User: I have an 80-residue minibinder designed against osmotically inducible protein C from Mycobacteriaceae. How does it sit on the target?

Target: MTELWVERTGVRRYTGRSTRGAEVLIGSEDVEGVFTPGELMKIALAACSGMSSDQPLRRRLGDDYAATIRVSGAADREQERYPLLEEKLEVDLSGLSEQDRERLLIVVERATDQVCTVGRTLKSGTDVRFGVDERS

Starting design: YSIRDAAWDLFDLALDSEKSFSDEAWKLFDELIVALFRVLNNGTEEDLDEFERAFERFFERYGSDEAYEKLRRFRALRRQ

Folding the sequences together gives this model.
Amino acid sequence: MTELWVERTGVRRYTGRSTRGAEVLIGSEDVEGVFTPGELMKIALAACSGMSSDQPLRRRLGDDYAATIRVSGAADREQERYPLLEEKLEVDLSGLSEQDRERLLIVVERATDQVCTVGRTLKSGTDVRFGVDERS
Amino acid sequence: YSIRDAAWDLFDLALDSEKSFSDEAWKLFDELIVALFRVLNNGTEEDLDEFERAFERFFERYGSDEAYEKLRRFRALRRQ
Repeated sequence: MTELWVERTGVRRYTGRSTRGAEVLIGSEDVEGVFTPGELMKIALAACSGMSSDQPLRRRLGDDYAATIRVSGAADREQERYPLLEEKLEVDLSGLSEQDRERLLIVVERATDQVCTVGRTLKSGTDVRFGVDERS
Repeated sequence: YSIRDAAWDLFDLALDSEKSFSDEAWKLFDELIVALFRVLNNGTEEDLDEFERAFERFFERYGSDEAYEKLRRFRALRRQ
């Protein structure tokens, strides 16, 4: 089972880690070369959408297709949440017939809606529980 | 020609079955998408069983010779 944790590595700086050896640098917006927590949430959403659309895209475009998912959304400072996140998948479909393009877009849209765990979690909300374990 | 190719063939038949889906057809189609992705990503015997059931539910409303024949081919590939 993969374990995940975040270790405080400085003032408003954290490093995320996994038992699989993954690492991500996290910090405030003024720190160069790191992501903020909000940016990581948006990146996770975009990557999940990309992975959710990969099977149908790869089938039609080949294993080496290029794609970029742009993601944006401003925080609502009164509610301390992101009320809207927007994503845009950028991919070249010009090599497909109109019929194949239309079929692919249907599948991509439906698949992303059905299998993107991050997106479905954000759309429905989830329980979050926080506890403190006081160590000596 | 693999079990994954056969799964896509069944899926394409469902996608092309009507020009416009009812809400019920979309619900069943979305279930088929989930089952397909489990086959494509993991492909366990349980995933294959669930994919077959999802396909059968989609076409339960309308039997067709083509759907039956493609499902037969899918099952034959599973036994190899």

Model: Two binder helices lie against a helical patch. Residues I name from 52 upward are the target's, and lower numbers are the binder's. On helix 1, W8, F11 and L15 pack against the target, while D12 and D16 form salt bridges with R59 and R103. On helix 2, W26, I33, F37 and L40 add packing, D30 pairs with R110, and N41 hydrogen-bonds to Q55. All structures and outcomes here are computed predictions, unverified by measurement.

User: Binder L15, on helix 1, rests against target R103. I need a binder at least as good as the start. Does L15Y clear that bar?

Model: No, it is predicted to fall short. Tyrosine keeps R103 and reaches I106, and binder F29 meets R110. Despite the added contact, the ring may be too bulky here.

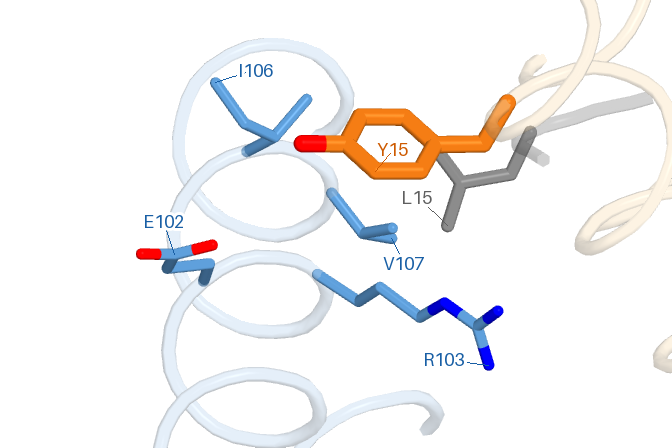
L15Y near R103 and I106, with the old side chain gray, the new one orange and target residues blue. Throughout, dashed lines are the polar contacts of just the one model drawn; the text goes by what most predictions agree on, which may be fewer bonds.

User: On helix 2, W26 covers I106 and R110, while V34 grazes Q114 and V115. Is W26F+V34R a gain, a loss or neutral for binding?

Model: A predicted loss. R34 hydrogen-bonds to Q114, but F26 lets go of I106, and F37 loses Q55. The smaller ring may leave hydrophobic surface uncovered, though either change could be responsible.

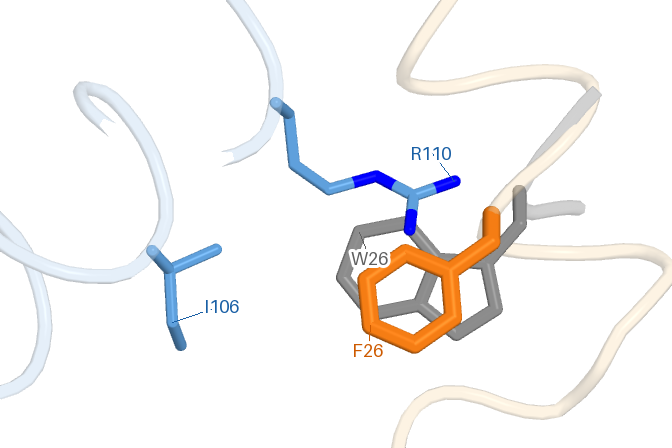
W26F beside target I106 and R110.

User: F11 packs against V107, D12 pairs with R59, and D30 engages R110 and Q114. Would F11D+D12Y+D30S mature affinity?

Model: No, predicted affinity erodes sharply, and the mutant has no reliable placement on the target. Putting a charge against valine while removing the acids that face arginines could each hurt.

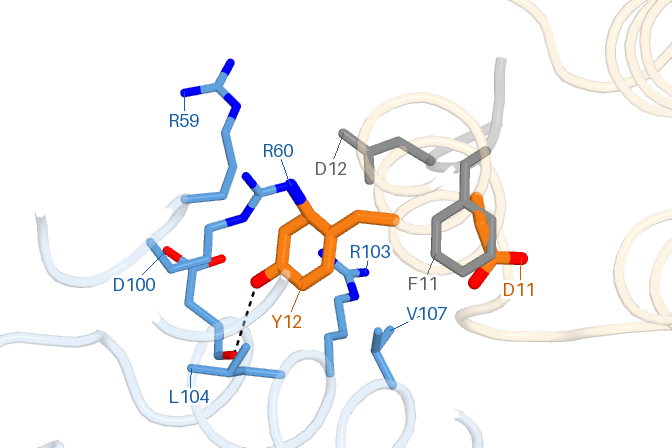
D12Y and F11D near target R59, R60, R103 and V107.

User: F11W+D30L+L40Y alters those V107, R110 and Q114 contacts, plus L40's packing against Q55. Does it at least equal the start?

Model: No, it is predicted to fall far short, with no dependable binding arrangement. Leucine cannot replace D30's salt bridge or hydrogen bond, and the larger rings may crowd the interface.

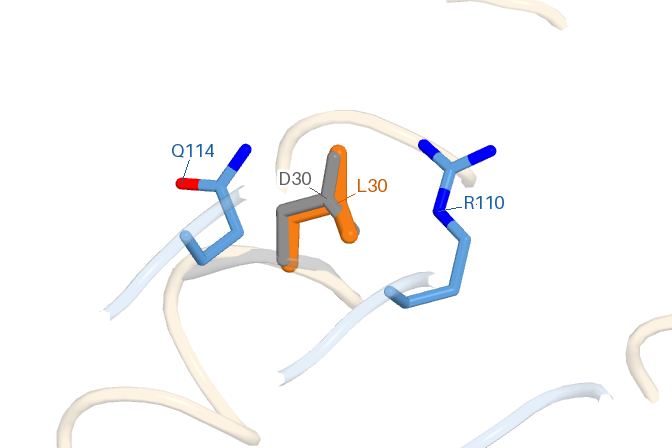
D30L near target R110 and Q114, with the mutant laid onto the earlier design's pose.

User: S17, on helix 1, makes no lasting target contact. How would you label S17E?

Model: A predicted gain, making it the best design so far. E17 also stays off the target, but neighboring E18 now packs against I106. The benefit may be indirect, through repositioning the loop.

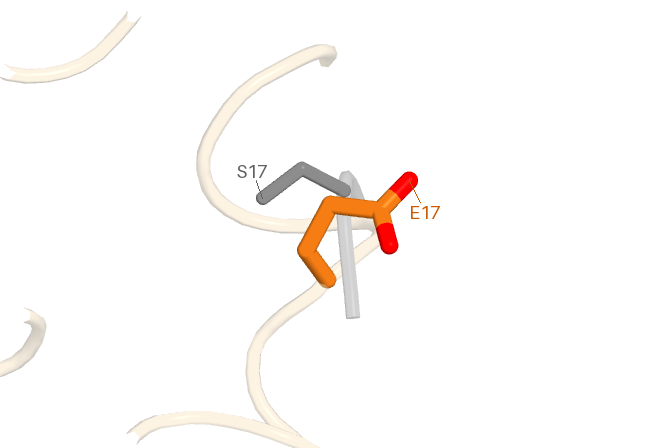
S17E, with no target residue close enough to draw.

User: With S17E kept, F11 touches V107, and L15 touches R103 and V107. Is F11W+L15V affinity-maturing?

Model: No, modelled affinity drops steeply. W11 retains V107, and V15 meets R103 and I106, but W26 loses I106. The bulky tryptophan may disturb the packing, although this pair alone cannot establish that.

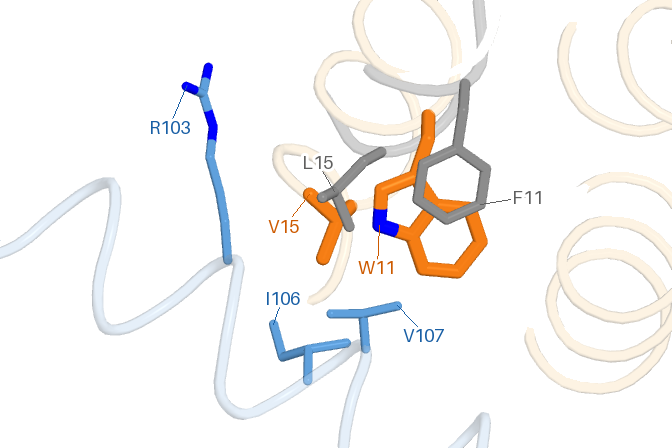
L15V and F11W beside target R103, I106 and V107.

User: D12 bridges R59 and R103, L15 lies on R103 and V107, and W26 on I106 and R110. Does D12E+L15W+W26F hold up against the best design so far?

Model: No, it is predicted to do far worse, and how it would sit is unresolved. Glutamate preserves the charge but lengthens the side chain, while the other changes echo earlier losing mutants. No single cause is isolated.

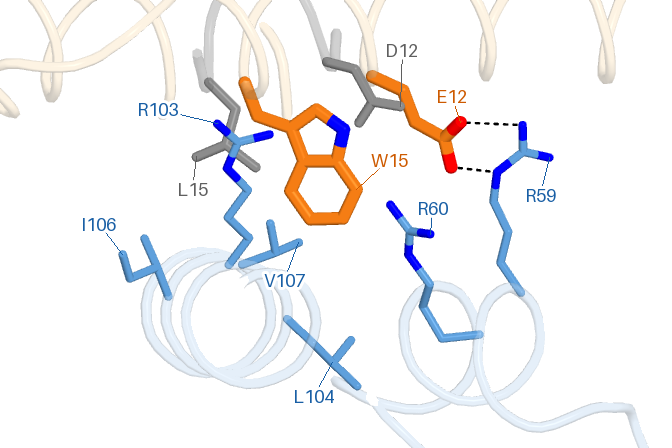
L15W and D12E near target R59, R60, R103 and V107.

User: W8 spans Q55, P56 and R59, and L40 also leans on Q55. Gain, loss or neutral for W8L+L40N?

Model: A loss, as predicted. Both new residues touch Q55, but L8 misses P56, and D30's hydrogen bond to Q114 disappears. Leucine probably replaces the broad ring poorly, though the polar N40 may contribute.

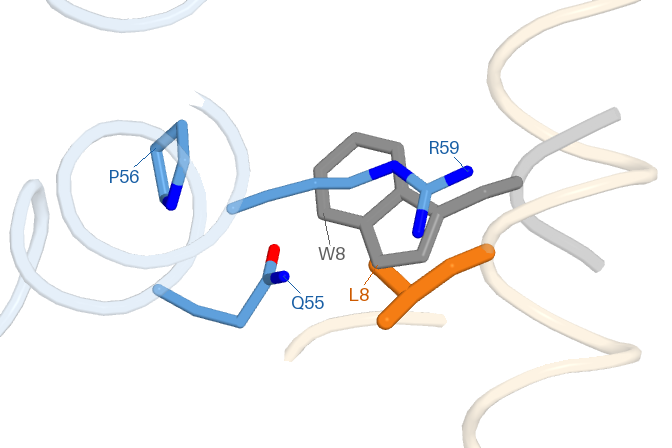
W8L beside target Q55, P56 and R59.

User: D30 holds R110 and Q114, F37 nestles among Q55, P56, A111 and V115, and L40 meets Q55. Would D30Q+F37M+L40N mature affinity?

Model: No, expected affinity falls heavily, and no trustworthy complex emerges. Giving up a charge, an aromatic ring and a hydrophobic side chain together probably strips helix 2 of too much grip.

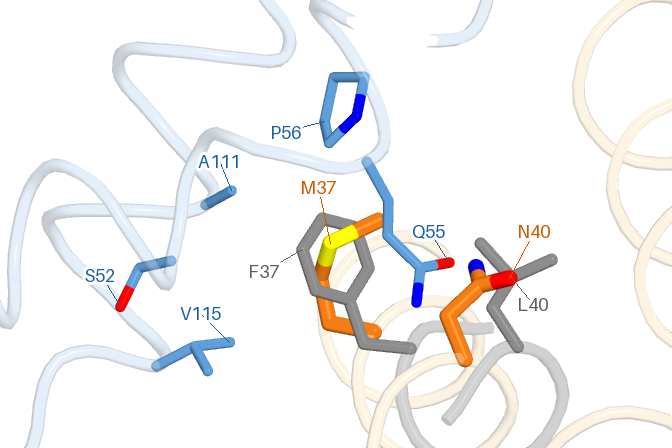
F37M and L40N near target Q55, P56, A111 and V115.

User: D5 on helix 1 has no stable contact, loop residue E18 touches I106, and F37 occupies that same pocket. Does D5E+E18Y+F37Y clear the bar?

Model: Yes, it is predicted to surpass the best design so far, so all three changes carry forward. Y18 packs on E102 and I106 and hydrogen-bonds to E102. Y37 keeps the old packing and hydrogen-bonds to the S52 backbone, while E5 stays clear. Tyrosine's pairing of ring and hydroxyl plausibly suits both sites, but the credit cannot be divided.

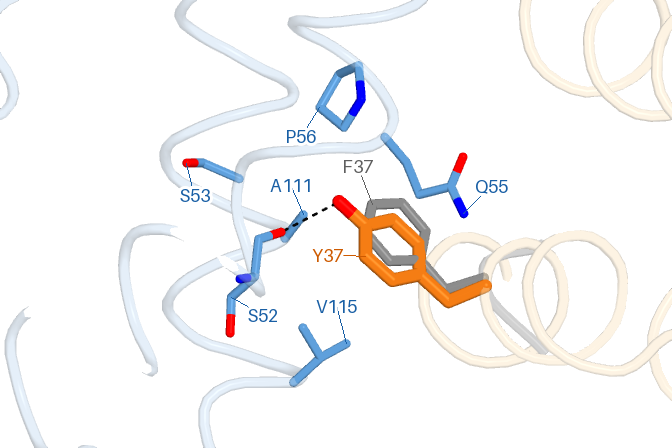
F37Y among target S52, Q55, P56, A111 and V115.

User: E46, on helix 3, has no regular partner on the target. What label does E46R get?

Model: Neutral in the prediction, so it is not kept. R46 finds no partner either, which probably explains why reversing the charge matters little.

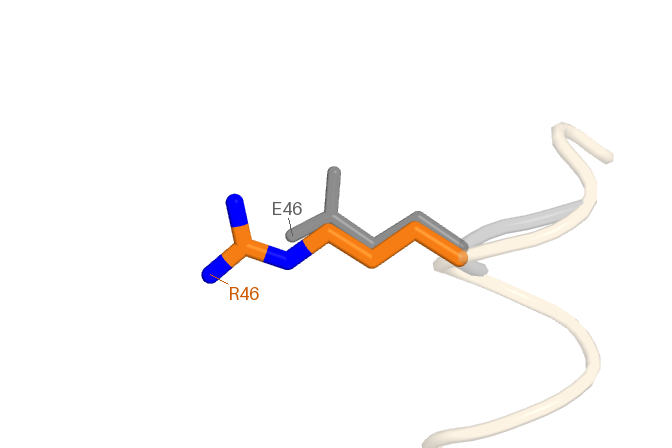
E46R, with no target residue within drawing range.

User: Y18 contacts E102 and I106, I33 packs on R110 and A111, and Y37 fills its pocket and bonds to S52. Is Y18Q+I33F+Y37F affinity-maturing?

Model: No, computed affinity erodes badly. Q18 keeps only I106, F33 shifts to V107, A111 and V115, and F37 retains just V115. Phenylalanine packed more fully at 37 before, so the bulky F33 may be displacing it. Both tyrosine hydrogen bonds also vanish.

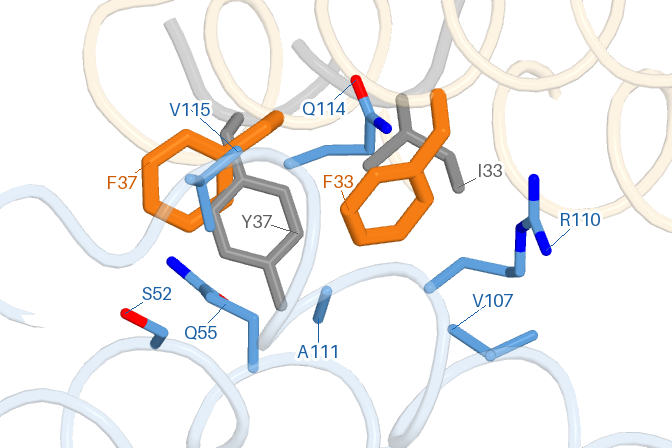
Y37F and I33F near target S52, V107, A111 and V115.

User: L15 still sits against R103 and V107. Is L15V alone at least as good as the best design so far?

Model: Yes, it is predicted to match it, though it is not adopted. Valine keeps both partners, so leucine's extra length seems unnecessary. This also points toward tryptophan as the trouble in F11W+L15V, albeit in an earlier design.

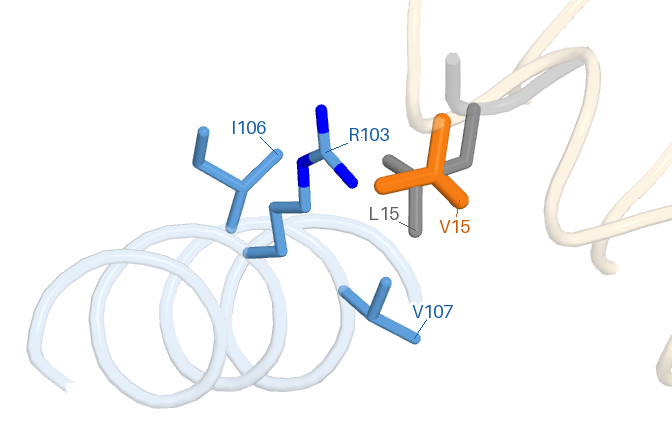
L15V beside target R103, I106 and V107.

User: L15V+N42R changes that same contact and N42, a helix 2 residue with no consistent partner. Gain, loss or neutral?

Model: Predicted neutral, and not kept. V15 again touches R103 and V107, and R42 stays unengaged. Y18's packing on E102 lapses without apparent cost.

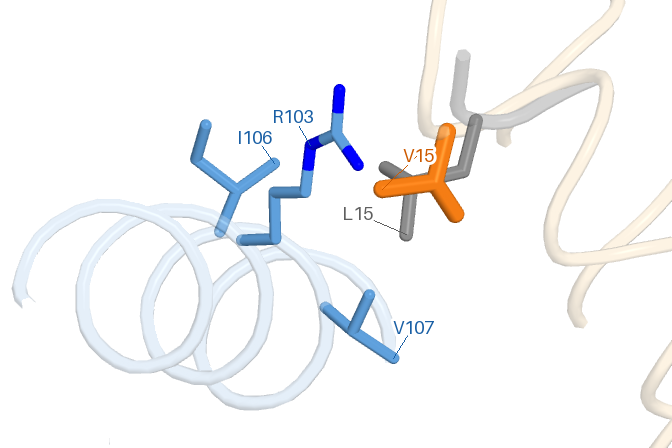
L15V from the double mutant, near target R103, I106 and V107.

User: On helix 1, D9 has no firm contact and D16 pairs with R103. Would D9L+D16S mature affinity?

Model: No, predicted affinity stays flat, so nothing carries forward. L9 remains unengaged and S16 only brushes R103. That salt bridge seems dispensable, perhaps because D12 also serves R103.

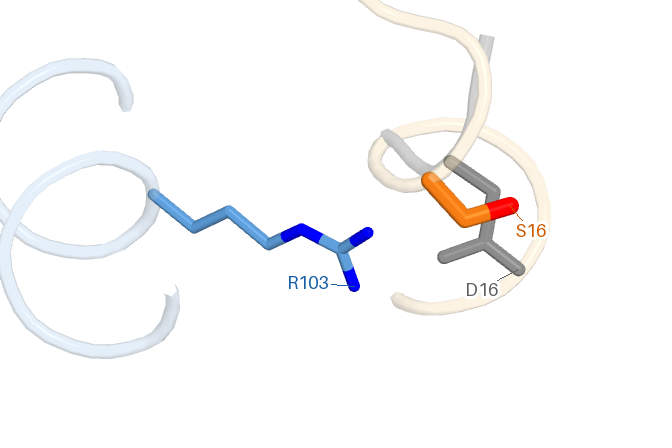
D16S beside target R103.

User: F11 rests on V107, and L15 on R103 and V107. Does F11L+L15V meet the bar?

Model: Yes, it is predicted to exceed it and becomes the best design so far. L11 keeps V107, V15 packs on R103 and I106, and D9 and D12 add salt bridges to R59 and R60, respectively. Since L15V alone is neutral, F11L likely drives the gain, possibly with valine's help. A smaller hydrophobic residue may let helix 1 settle better.

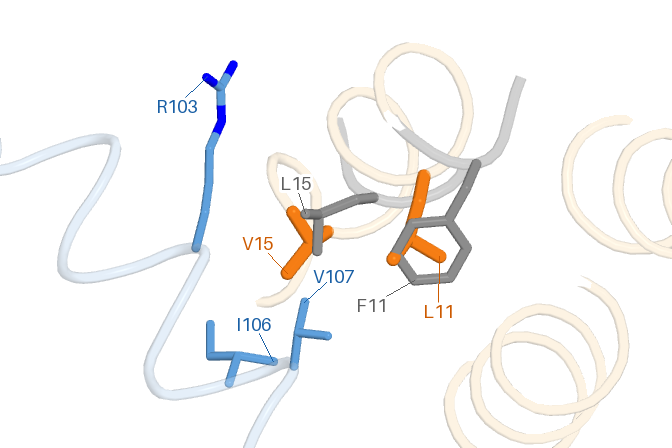
L15V and F11L beside target R103, I106 and V107.

User: I33 lies against R110 and A111. How do you label I33V?

Model: Neutral by prediction, so isoleucine stays. Valine keeps A111 and loses R110, suggesting that a compact hydrophobic side chain is enough here.

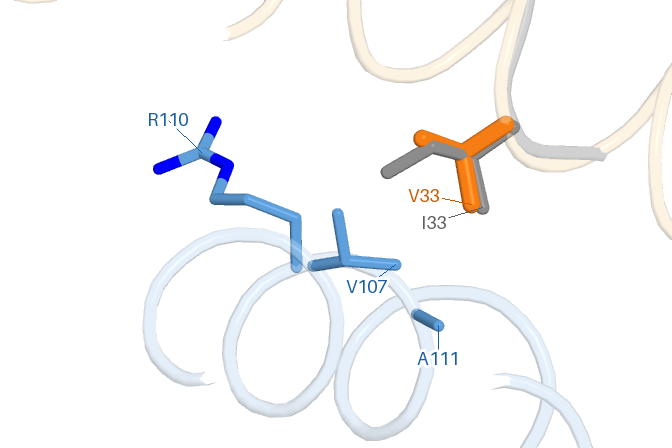
I33V near target V107, R110 and A111.

User: F29, on helix 2, now packs against I106 and R110. Is F29W affinity-maturing?

Model: No, predicted affinity declines sharply. W29 trades I106 for V107, I33 loses R110, and D12 loses its salt bridge to R103. The larger ring probably pushes its neighbors out of position.

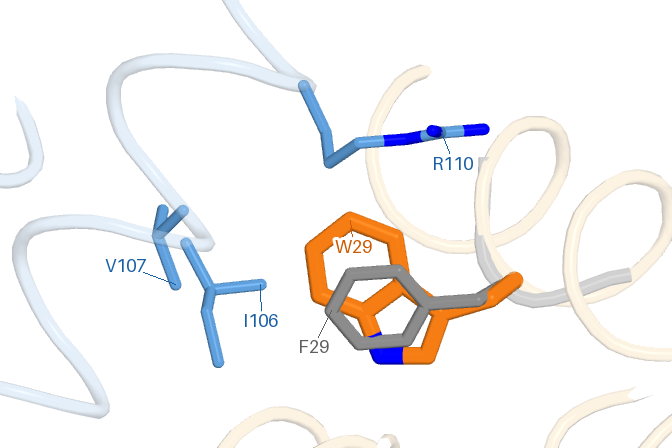
F29W beside target I106, V107 and R110.

User: D12 forms salt bridges with R59, R60 and R103. Does D12P stand up to the best design so far?

Model: No, it is predicted to fall far short. P12 only skims R60, and a new salt bridge from E5 to R59 does not compensate. Proline removes the charge and probably distorts helix 1 too.

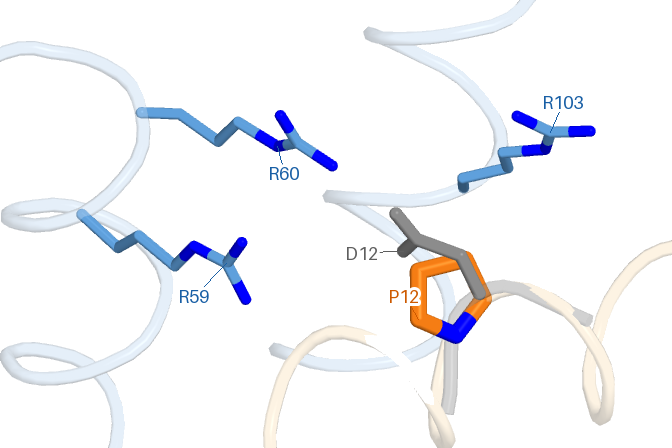
D12P near target R59, R60 and R103.

User: Which design comes out best overall?

Model: The one carrying D5E+F11L+L15V+S17E+E18Y+F37Y. It is predicted to bind far better than the start, with a confidently modelled interface.

Final design: YSIREAAWDLLDLAVDEYKSFSDEAWKLFDELIVALYRVLNNGTEEDLDEFERAFERFFERYGSDEAYEKLRRFRALRRQ

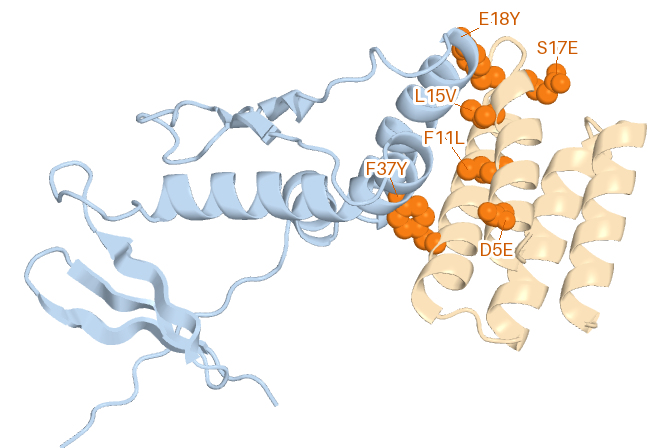
The whole final complex, with the target pale blue, the binder pale orange and side chains that differ from the start as orange spheres.

User: What does this target want from a binder?

Model: The predictions favor closely fitted hydrophobic packing, with acids facing the target's arginines. On helix 1, that means W8 over Q55, P56 and R59, modest aliphatic residues at 11 and 15 along R103, I106 and V107, and D12 amid R59, R60 and R103. Just beyond, they favor E17, and the best design has Y18 against I106.

On helix 2, they favor W26 and F29 over I106 and R110, D30 facing R110 and Q114, isoleucine or valine at 33, and Y37 in the pocket by P56 and V115, bonding to S52. Support for positions 8, 18, 26, 30 and 37 comes only from combined changes. Positions 9, 16, 42 and 46 appear tolerant.

The predictions argue against proline at 12 and larger rings at 15 and 29. Less directly, they also disfavor tryptophan or a charge at 11, phenylalanine at 33, and losing the acid at 30.